# Fitting a nanobody to a DUF4907 protein

How does a binder grip a surface that is partly greasy and partly polar? This site, built from strands and adjoining loops, mixed aliphatic and aromatic side chains with amides and acids. Burying the first kind is rewarding, but burying the second costs water, which new hydrogen bonds must repay.

Our target was a DUF4907 domain-containing protein from Fusobacterium, possibly a single domain of it. Every structure and binding outcome here was computed, with no measurement behind it.

The target sequence: MKKILGILTLGAILLGCNNQKVKEYQGVYTYGHEVRIFQDTKSNQGYWLYSDDDTLESLNRKLREEIETKGAVYPEVKLIIKGIDEGKATNGLAEPNDRKMKVIEYRIIDK

The starting nanobody: QVQLVESGGGSVQAGGSLRLSCAASGTIDSINTLGWFRQAPGKEREGVAALLRGFGLTYYADSVKGRFTVSLDNAKNTVYLQMNSLKPEDTALYYCAAAKRFIPRLIEPSEVDYWGQGTQVTVSA

The predicted pose of the binder on its target:
Amino acid sequence: MKKILGILTLGAILLGCNNQKVKEYQGVYTYGHEVRIFQDTKSNQGYWLYSDDDTLESLNRKLREEIETKGAVYPEVKLIIKGIDEGKATNGLAEPNDRKMKVIEYRIIDK
Amino acid sequence: QVQLVESGGGSVQAGGSLRLSCAASGTIDSINTLGWFRQAPGKEREGVAALLRGFGLTYYADSVKGRFTVSLDNAKNTVYLQMNSLKPEDTALYYCAAAKRFIPRLIEPSEVDYWGQGTQVTVSA
């Protein structure tokens, strides 16, 4: 079967907006009520995460289940992300955040 | 390194107000969560308020909600705690705290990377 990862990565590049590069980031993603914050381990820079498709939503759904069934408070997960650093936030939940990242794909880092 | 220096503590009668300040200096760009703790004599240090830098999110202990407000002046690198409607139970040594991580809740003491020296708040009946 053709690799969805490769297609998604190539698709983003092929469809890509000019001047934006997909790069790899490693860090900690925190999810919860009005929180979608990823902190890059190397730079300590924070990003509000989103995706154009259901890529990030699959992770958010898993973390929401931890909130609802296990009483987790702002669950955290370590990720490797292929994403695009877009700078200024433009969506409502990210509005006070000046920096936003579009997630192309992610991998959960096993502890 | 980051240095945190608190000021604004003092004595006040119940019902009064105080504003604490915490001036941050050093490598402050590495700081992403700021907050206040307090410790009354014979008690454990407890989180009072927290603020996420750059995201405009704040968090408070239930005992101070509606009375205390945490804020940040980025131009002055100073975090404030406005304390209104003070009660004798608010008497404590108040500490400014900073963490490198984004912590969207009250900070736990083990998560703090830098502590201030503390400033005393005393509320008399």

Numbering runs sequentially along each chain, not by an antibody scheme. Each round tried swaps on the current lead, the best design up to that point.

## Round 1: D29S and I31T

We began in the nanobody's CDR1, where neither D29 nor I31 had a steady contact with the target. They became serine and threonine.

Predicted affinity was far higher, and this became the current lead. The backbone of S29 now hydrogen-bonded to target N44, which T31 brushed. Small, neutral polar residues may have helped the loop settle against that asparagine, though we could not divide the credit.

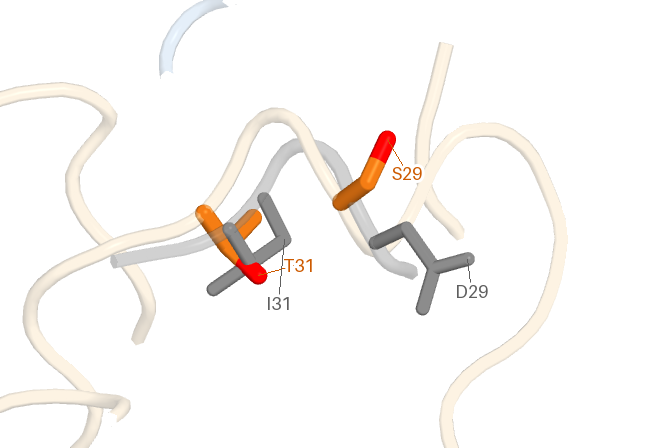
D29S and I31T, with no target residue near enough to draw; close-ups show old side chains in gray, new ones in orange and target residues in blue. Only one of the repeated predictions is pictured each time, with dashes for its possible hydrogen bonds; the description keeps to bonds found in a majority of the models.

## Round 2: G54L and P104L

Two leucines came next. G54 in CDR2 had grazed target N97 and D98, while P104 in CDR3 had rested against target T30, V35 and Y74.

The calculation strongly disfavored the pair. It could not place the binder reliably, so there were no new contacts to read. Glycine permits unusual backbone angles and proline restrains a loop, and losing either property could have mattered.

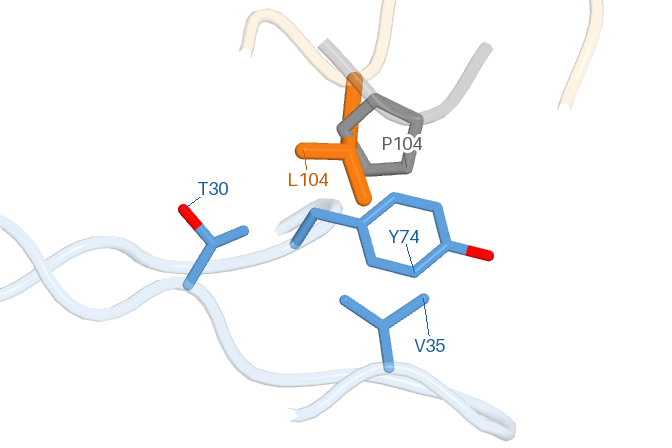
P104L with target T30, V35 and Y74.

## Round 3: F55Y and L57P

In CDR2, F55 had lain against target I37, G46, Y47, W48 and D98, and L57 had lightly touched target E34 and W48. One gained a hydroxyl and the other became proline.

Predicted affinity fell steeply, and the binding arrangement became uncertain. The hydroxyl may have lacked room or a partner, or proline may have distorted the loop.

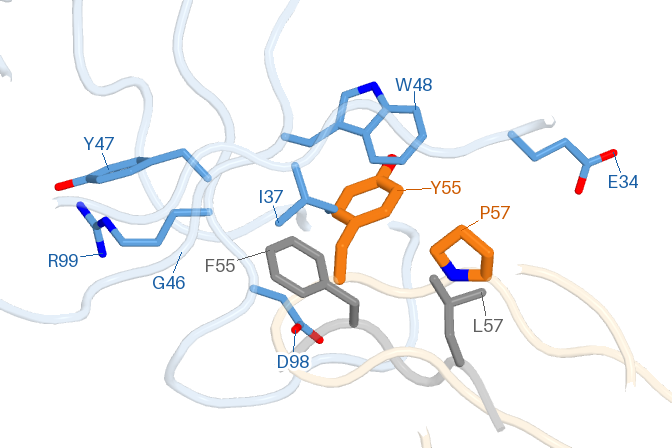
F55Y and L57P with target E34, I37, W48 and neighbors.

## Round 4: R101Y and F102W

Both swaps were in CDR3. R101 had formed a salt bridge with target E76. F102 had nestled against target I37, Q39 and G46, its backbone hydrogen-bonded to Q39.

This design was heavily disfavored by the calculation, and no dependable complex emerged. Tyrosine cannot replace arginine's charge, and tryptophan needs more room than phenylalanine; either might explain it.

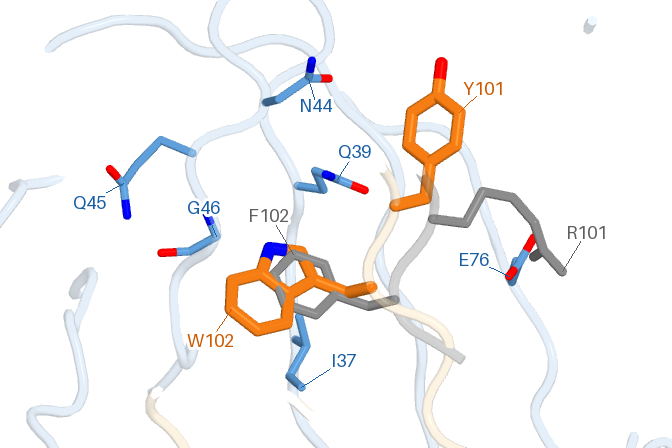
R101Y and F102W with target I37, Q39, G46, E76 and neighbors.

## Round 5: N32K and F55S

N32 in CDR1 had hydrogen-bonded to target N44, including its backbone, and became lysine. F55, which had covered the target's I37 and W48 patch, became serine.

Predicted affinity was much lower, with the binder's position unresolved. Lysine lacks asparagine's short amide, which both donates and accepts hydrogen bonds, and serine offers little nonpolar surface. Two footholds may have gone at once.

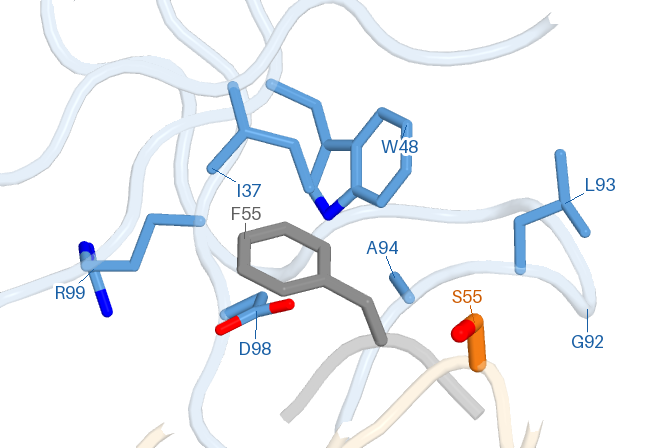
F55S with target I37, W48, D98 and neighbors.

## Round 6: S30T and L57P

In the current lead, the backbone of CDR1's S30 had hydrogen-bonded to target N44, and L57 had skimmed target E34 and W48. Threonine and proline replaced them.

The calculation went strongly against this pair. T30 of the binder only grazed N44, and P57 kept just a faint touch on E34. Elsewhere, N32 lost its bond to the N44 backbone, and F102 its backbone bond to Q39. Local changes had apparently disturbed the fit across several loops.

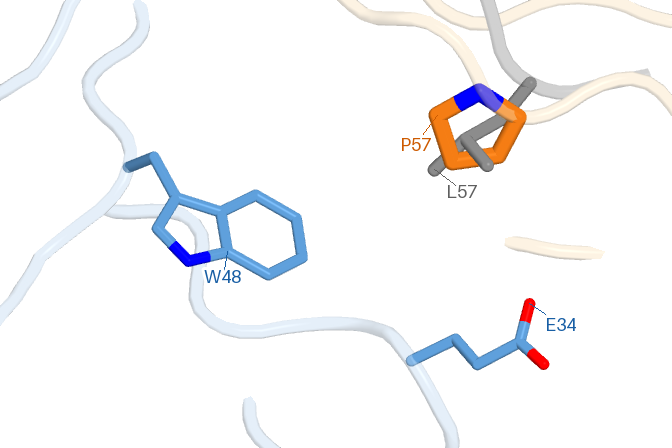
L57P with target E34 and W48.

## Round 7: F55Y and F102Y

Here both phenylalanines became tyrosine. They had flanked target I37 and G46, with F55 also reaching W48 and F102 reaching Q39.

Predicted affinity dropped sharply, and no trustworthy placement was found. A buried hydroxyl gives up water and needs a partner in return, so at least one of these sites may have offered a poor exchange.

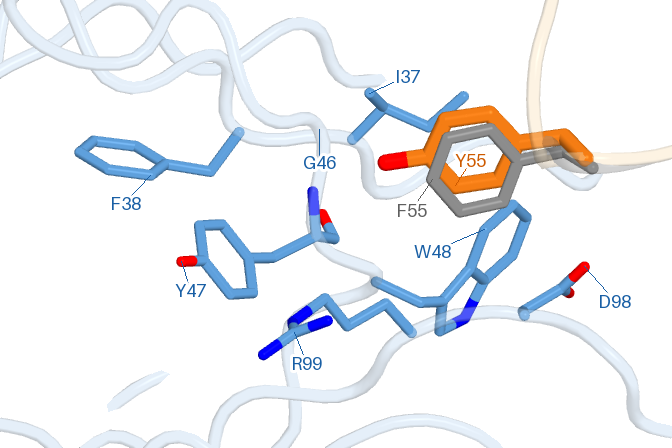
F55Y, laid onto the earlier design's pose, with target I37, G46, W48 and neighbors.

## Round 8: G54N

This single swap put asparagine in place of G54, which had been in light contact with target N97 and D98.

It was disfavored by the calculation. N54 brushed target E95, P96, N97 and D98 but gained no hydrogen bond. The added side chain probably crowded that loop without paying for its place.

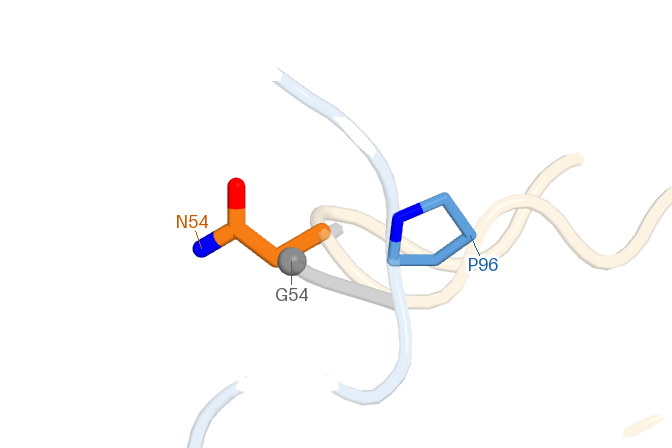
G54N with target P96.

## Round 9: G54V

The same glycine, at the edge of target N97 and D98, now became valine.

Predicted affinity was far lower, and the complex could not be modelled with confidence. Asparagine and valine had each cost something alone, suggesting tight space or a backbone shape suited to glycine. Asparagine adopts such shapes more readily than branched valine, which would fit its milder penalty.

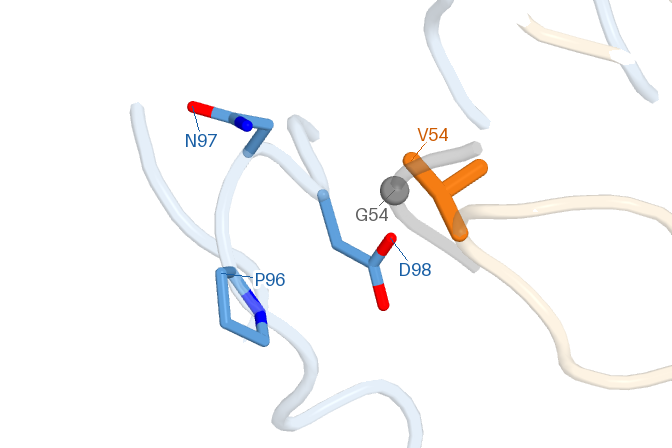
G54V with target P96, N97 and D98.

## Round 10: K100N and P104I

In CDR3, K100 had hydrogen-bonded through its backbone to target Q39, and P104 had sat against target T30, V35 and Y74. They became asparagine and isoleucine.

The pair was strongly disfavored by the calculation. N100 kept the backbone bond, while I104 retained V35 and Y74 but lost T30. That pointed toward the proline, whose compact ring may fit better than leucine or isoleucine, although neither replacement was tried alone.

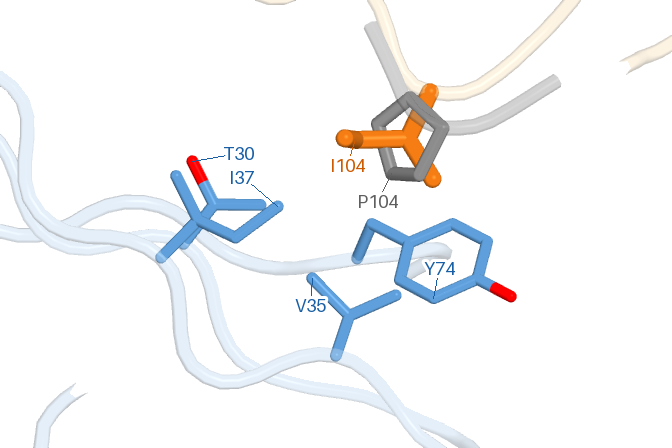
P104I with target T30, V35, I37 and Y74.

## Round 11: I107T

Farther along CDR3, I107 had made no lasting contact with the target. It became threonine, similarly branched but more polar.

Predicted affinity was higher, and I107T joined the current lead. T107 made no lasting contact either, so the interface did not explain the gain. An effect on the loop's own shape was possible.

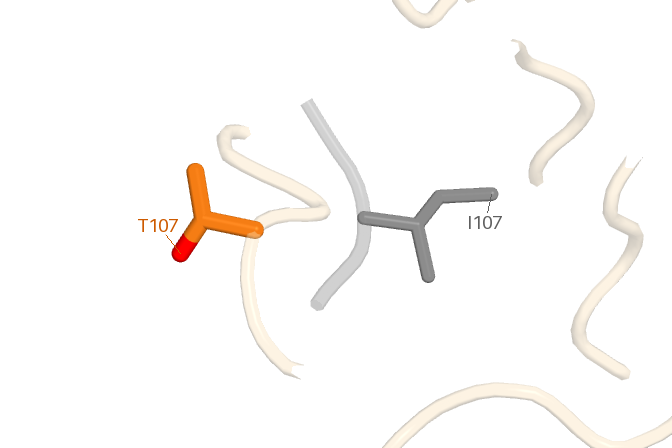
I107T, with no target residue close enough to draw.

## Round 12: F55V and G56N

F55 had pressed against target I37, G46, Y47 and W48, while its CDR2 neighbor G56 had no steady partner. Valine and asparagine took their places.

The calculation disfavored this by a wide margin and left the docking uncertain. Valine is nonpolar, but probably too short to cover what the ring had covered. The part played by N56 remained unknown.

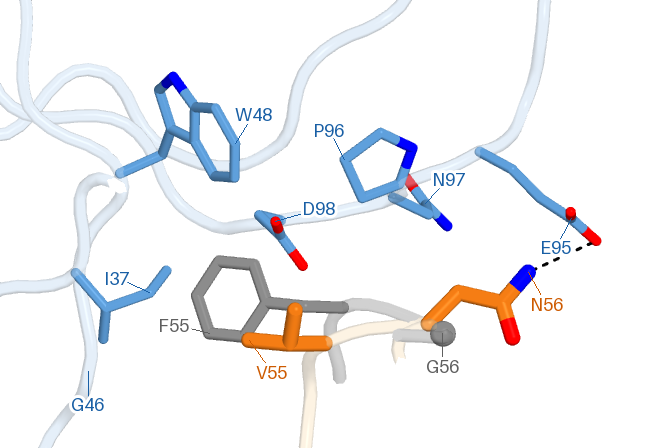
F55V and G56N with target I37, G46, W48 and neighbors.

## Round 13: F55V and F102Q

Now F55V was paired with glutamine at 102. The outgoing rings had shared target I37 and G46, and F102 had also held Q39.

Predicted affinity was much lower. The binder adopted a different pose, with V55 only skimming target E34, V35 and I37. Q102 lay against target D98 and made a backbone-to-backbone hydrogen bond with G46. These new contacts seemingly could not make up for the aromatic packing.

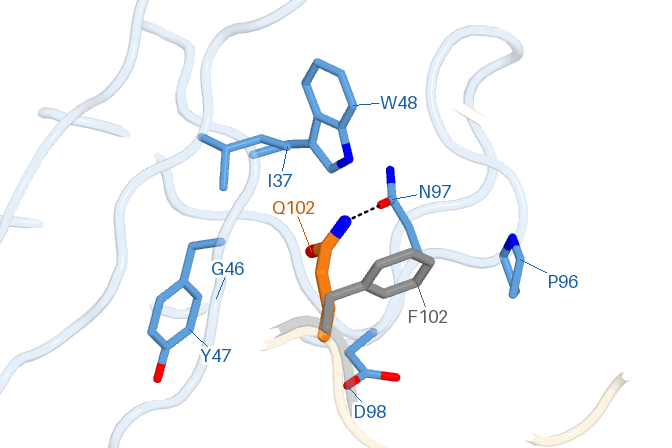
F102Q, with the old binder laid onto the new pose, near target G46, D98 and neighbors.

## Round 14: F55V and R105G

F55V next came with glycine at CDR3 position 105. F55 had covered the patch around target W48, and R105 had leaned on target Y74.

Again the calculation was strongly unfavorable, offering no credible arrangement. Arginine can lie along an aromatic ring, whereas glycine removes that contact and loosens the backbone. With F55 also gone, we could not judge the arginine's own worth.

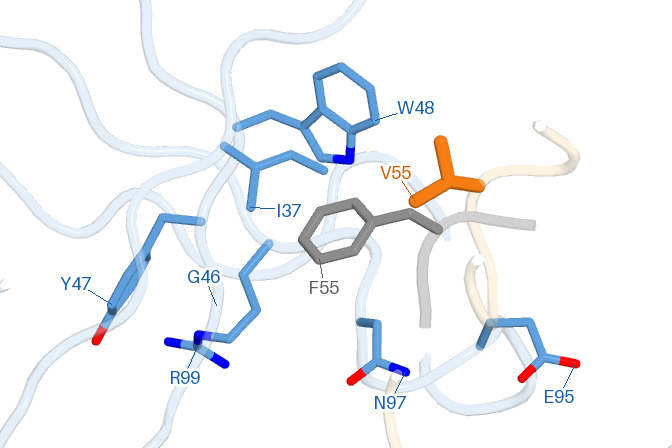
F55V with target I37, G46, Y47, W48 and neighbors.

## Round 15: S29R and N32T

Back in CDR1, S29 only grazed target N44 in the current lead, while N32 hydrogen-bonded to it. They became arginine and threonine.

Predicted affinity sank a long way, and the binder's placement was doubtful. Threonine, like lysine earlier, may have been unable to reproduce asparagine's bonding geometry. The bulky arginine could also have interfered.

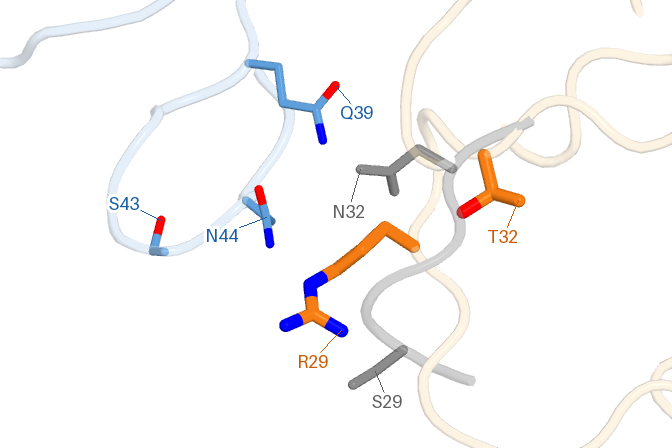
S29R and N32T with target Q39, S43 and N44.

## Round 16: L57H and F102Q

L57 had made glancing contact with target E34, V35, I37 and W48, and F102 had sat against target I37, Q39 and G46. Histidine and glutamine replaced them.

This combination was strongly disfavored, and the calculation settled on no reliable complex. Both swaps brought polar groups toward I37, plausibly weakening the nonpolar center of the interface.

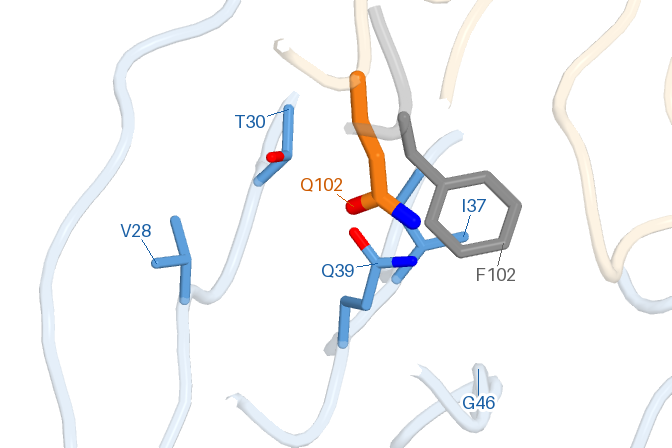
F102Q with target I37, Q39, G46 and neighbors.

## Round 17: G56D and K100T

G56, without a steady target contact, became aspartate. K100, whose backbone had bonded to target Q39, became threonine.

The calculation favored the pair, and both swaps were carried forward. T100 kept the bond to Q39, as asparagine had, consistent with a contact made by the main chain. D56 sat near target E95, a like-charge pairing that would ordinarily repel. The contacts did not explain the gain, and neither swap could claim it alone.

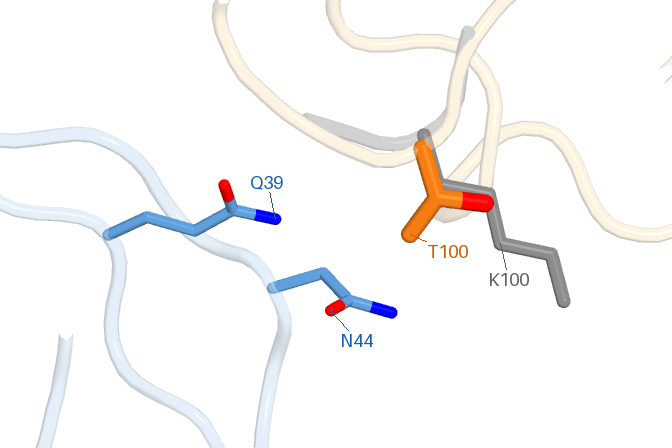
K100T with target Q39 and N44.

## What this target wants

The best design overall carried D29S, I31T, G56D, K100T and I107T. Its predicted affinity was far higher than at the start, and its interface was modelled with confidence.

Its sequence: QVQLVESGGGSVQAGGSLRLSCAASGTISSTNTLGWFRQAPGKEREGVAALLRGFDLTYYADSVKGRFTVSLDNAKNTVYLQMNSLKPEDTALYYCAAATRFIPRLTEPSEVDYWGQGTQVTVSA

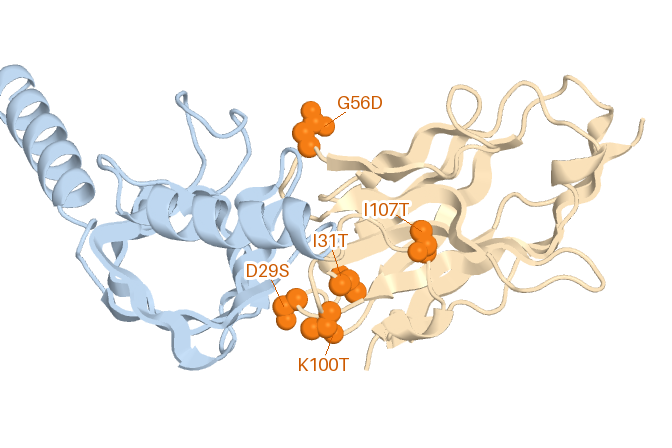
The final complex, with the target pale blue, the binder pale orange and side chains that differ from the start as orange spheres.

The predictions favored keeping the binder's F55 and F102 over the target's I37 and G46, with F55 extending to Y47 and W48. Compact P104 lay against target T30, V35 and Y74, and R105 also leaned on Y74. Around them, N32's amide bonded to the target's N44 backbone, R101's charge paired with target E76, and the backbones at 100 and 102 held target Q39. Because these anchors were only changed in paired swaps, their individual importance remains an inference.

The gains came at the margins: small polar residues at 29 and 31, threonine at 107, and D56 together with T100. The calculations argued most directly against adding a side chain at G54. They also disfavored every design that replaced either phenylalanine, even with another aromatic, gave up N32 or P104, or put proline at 57.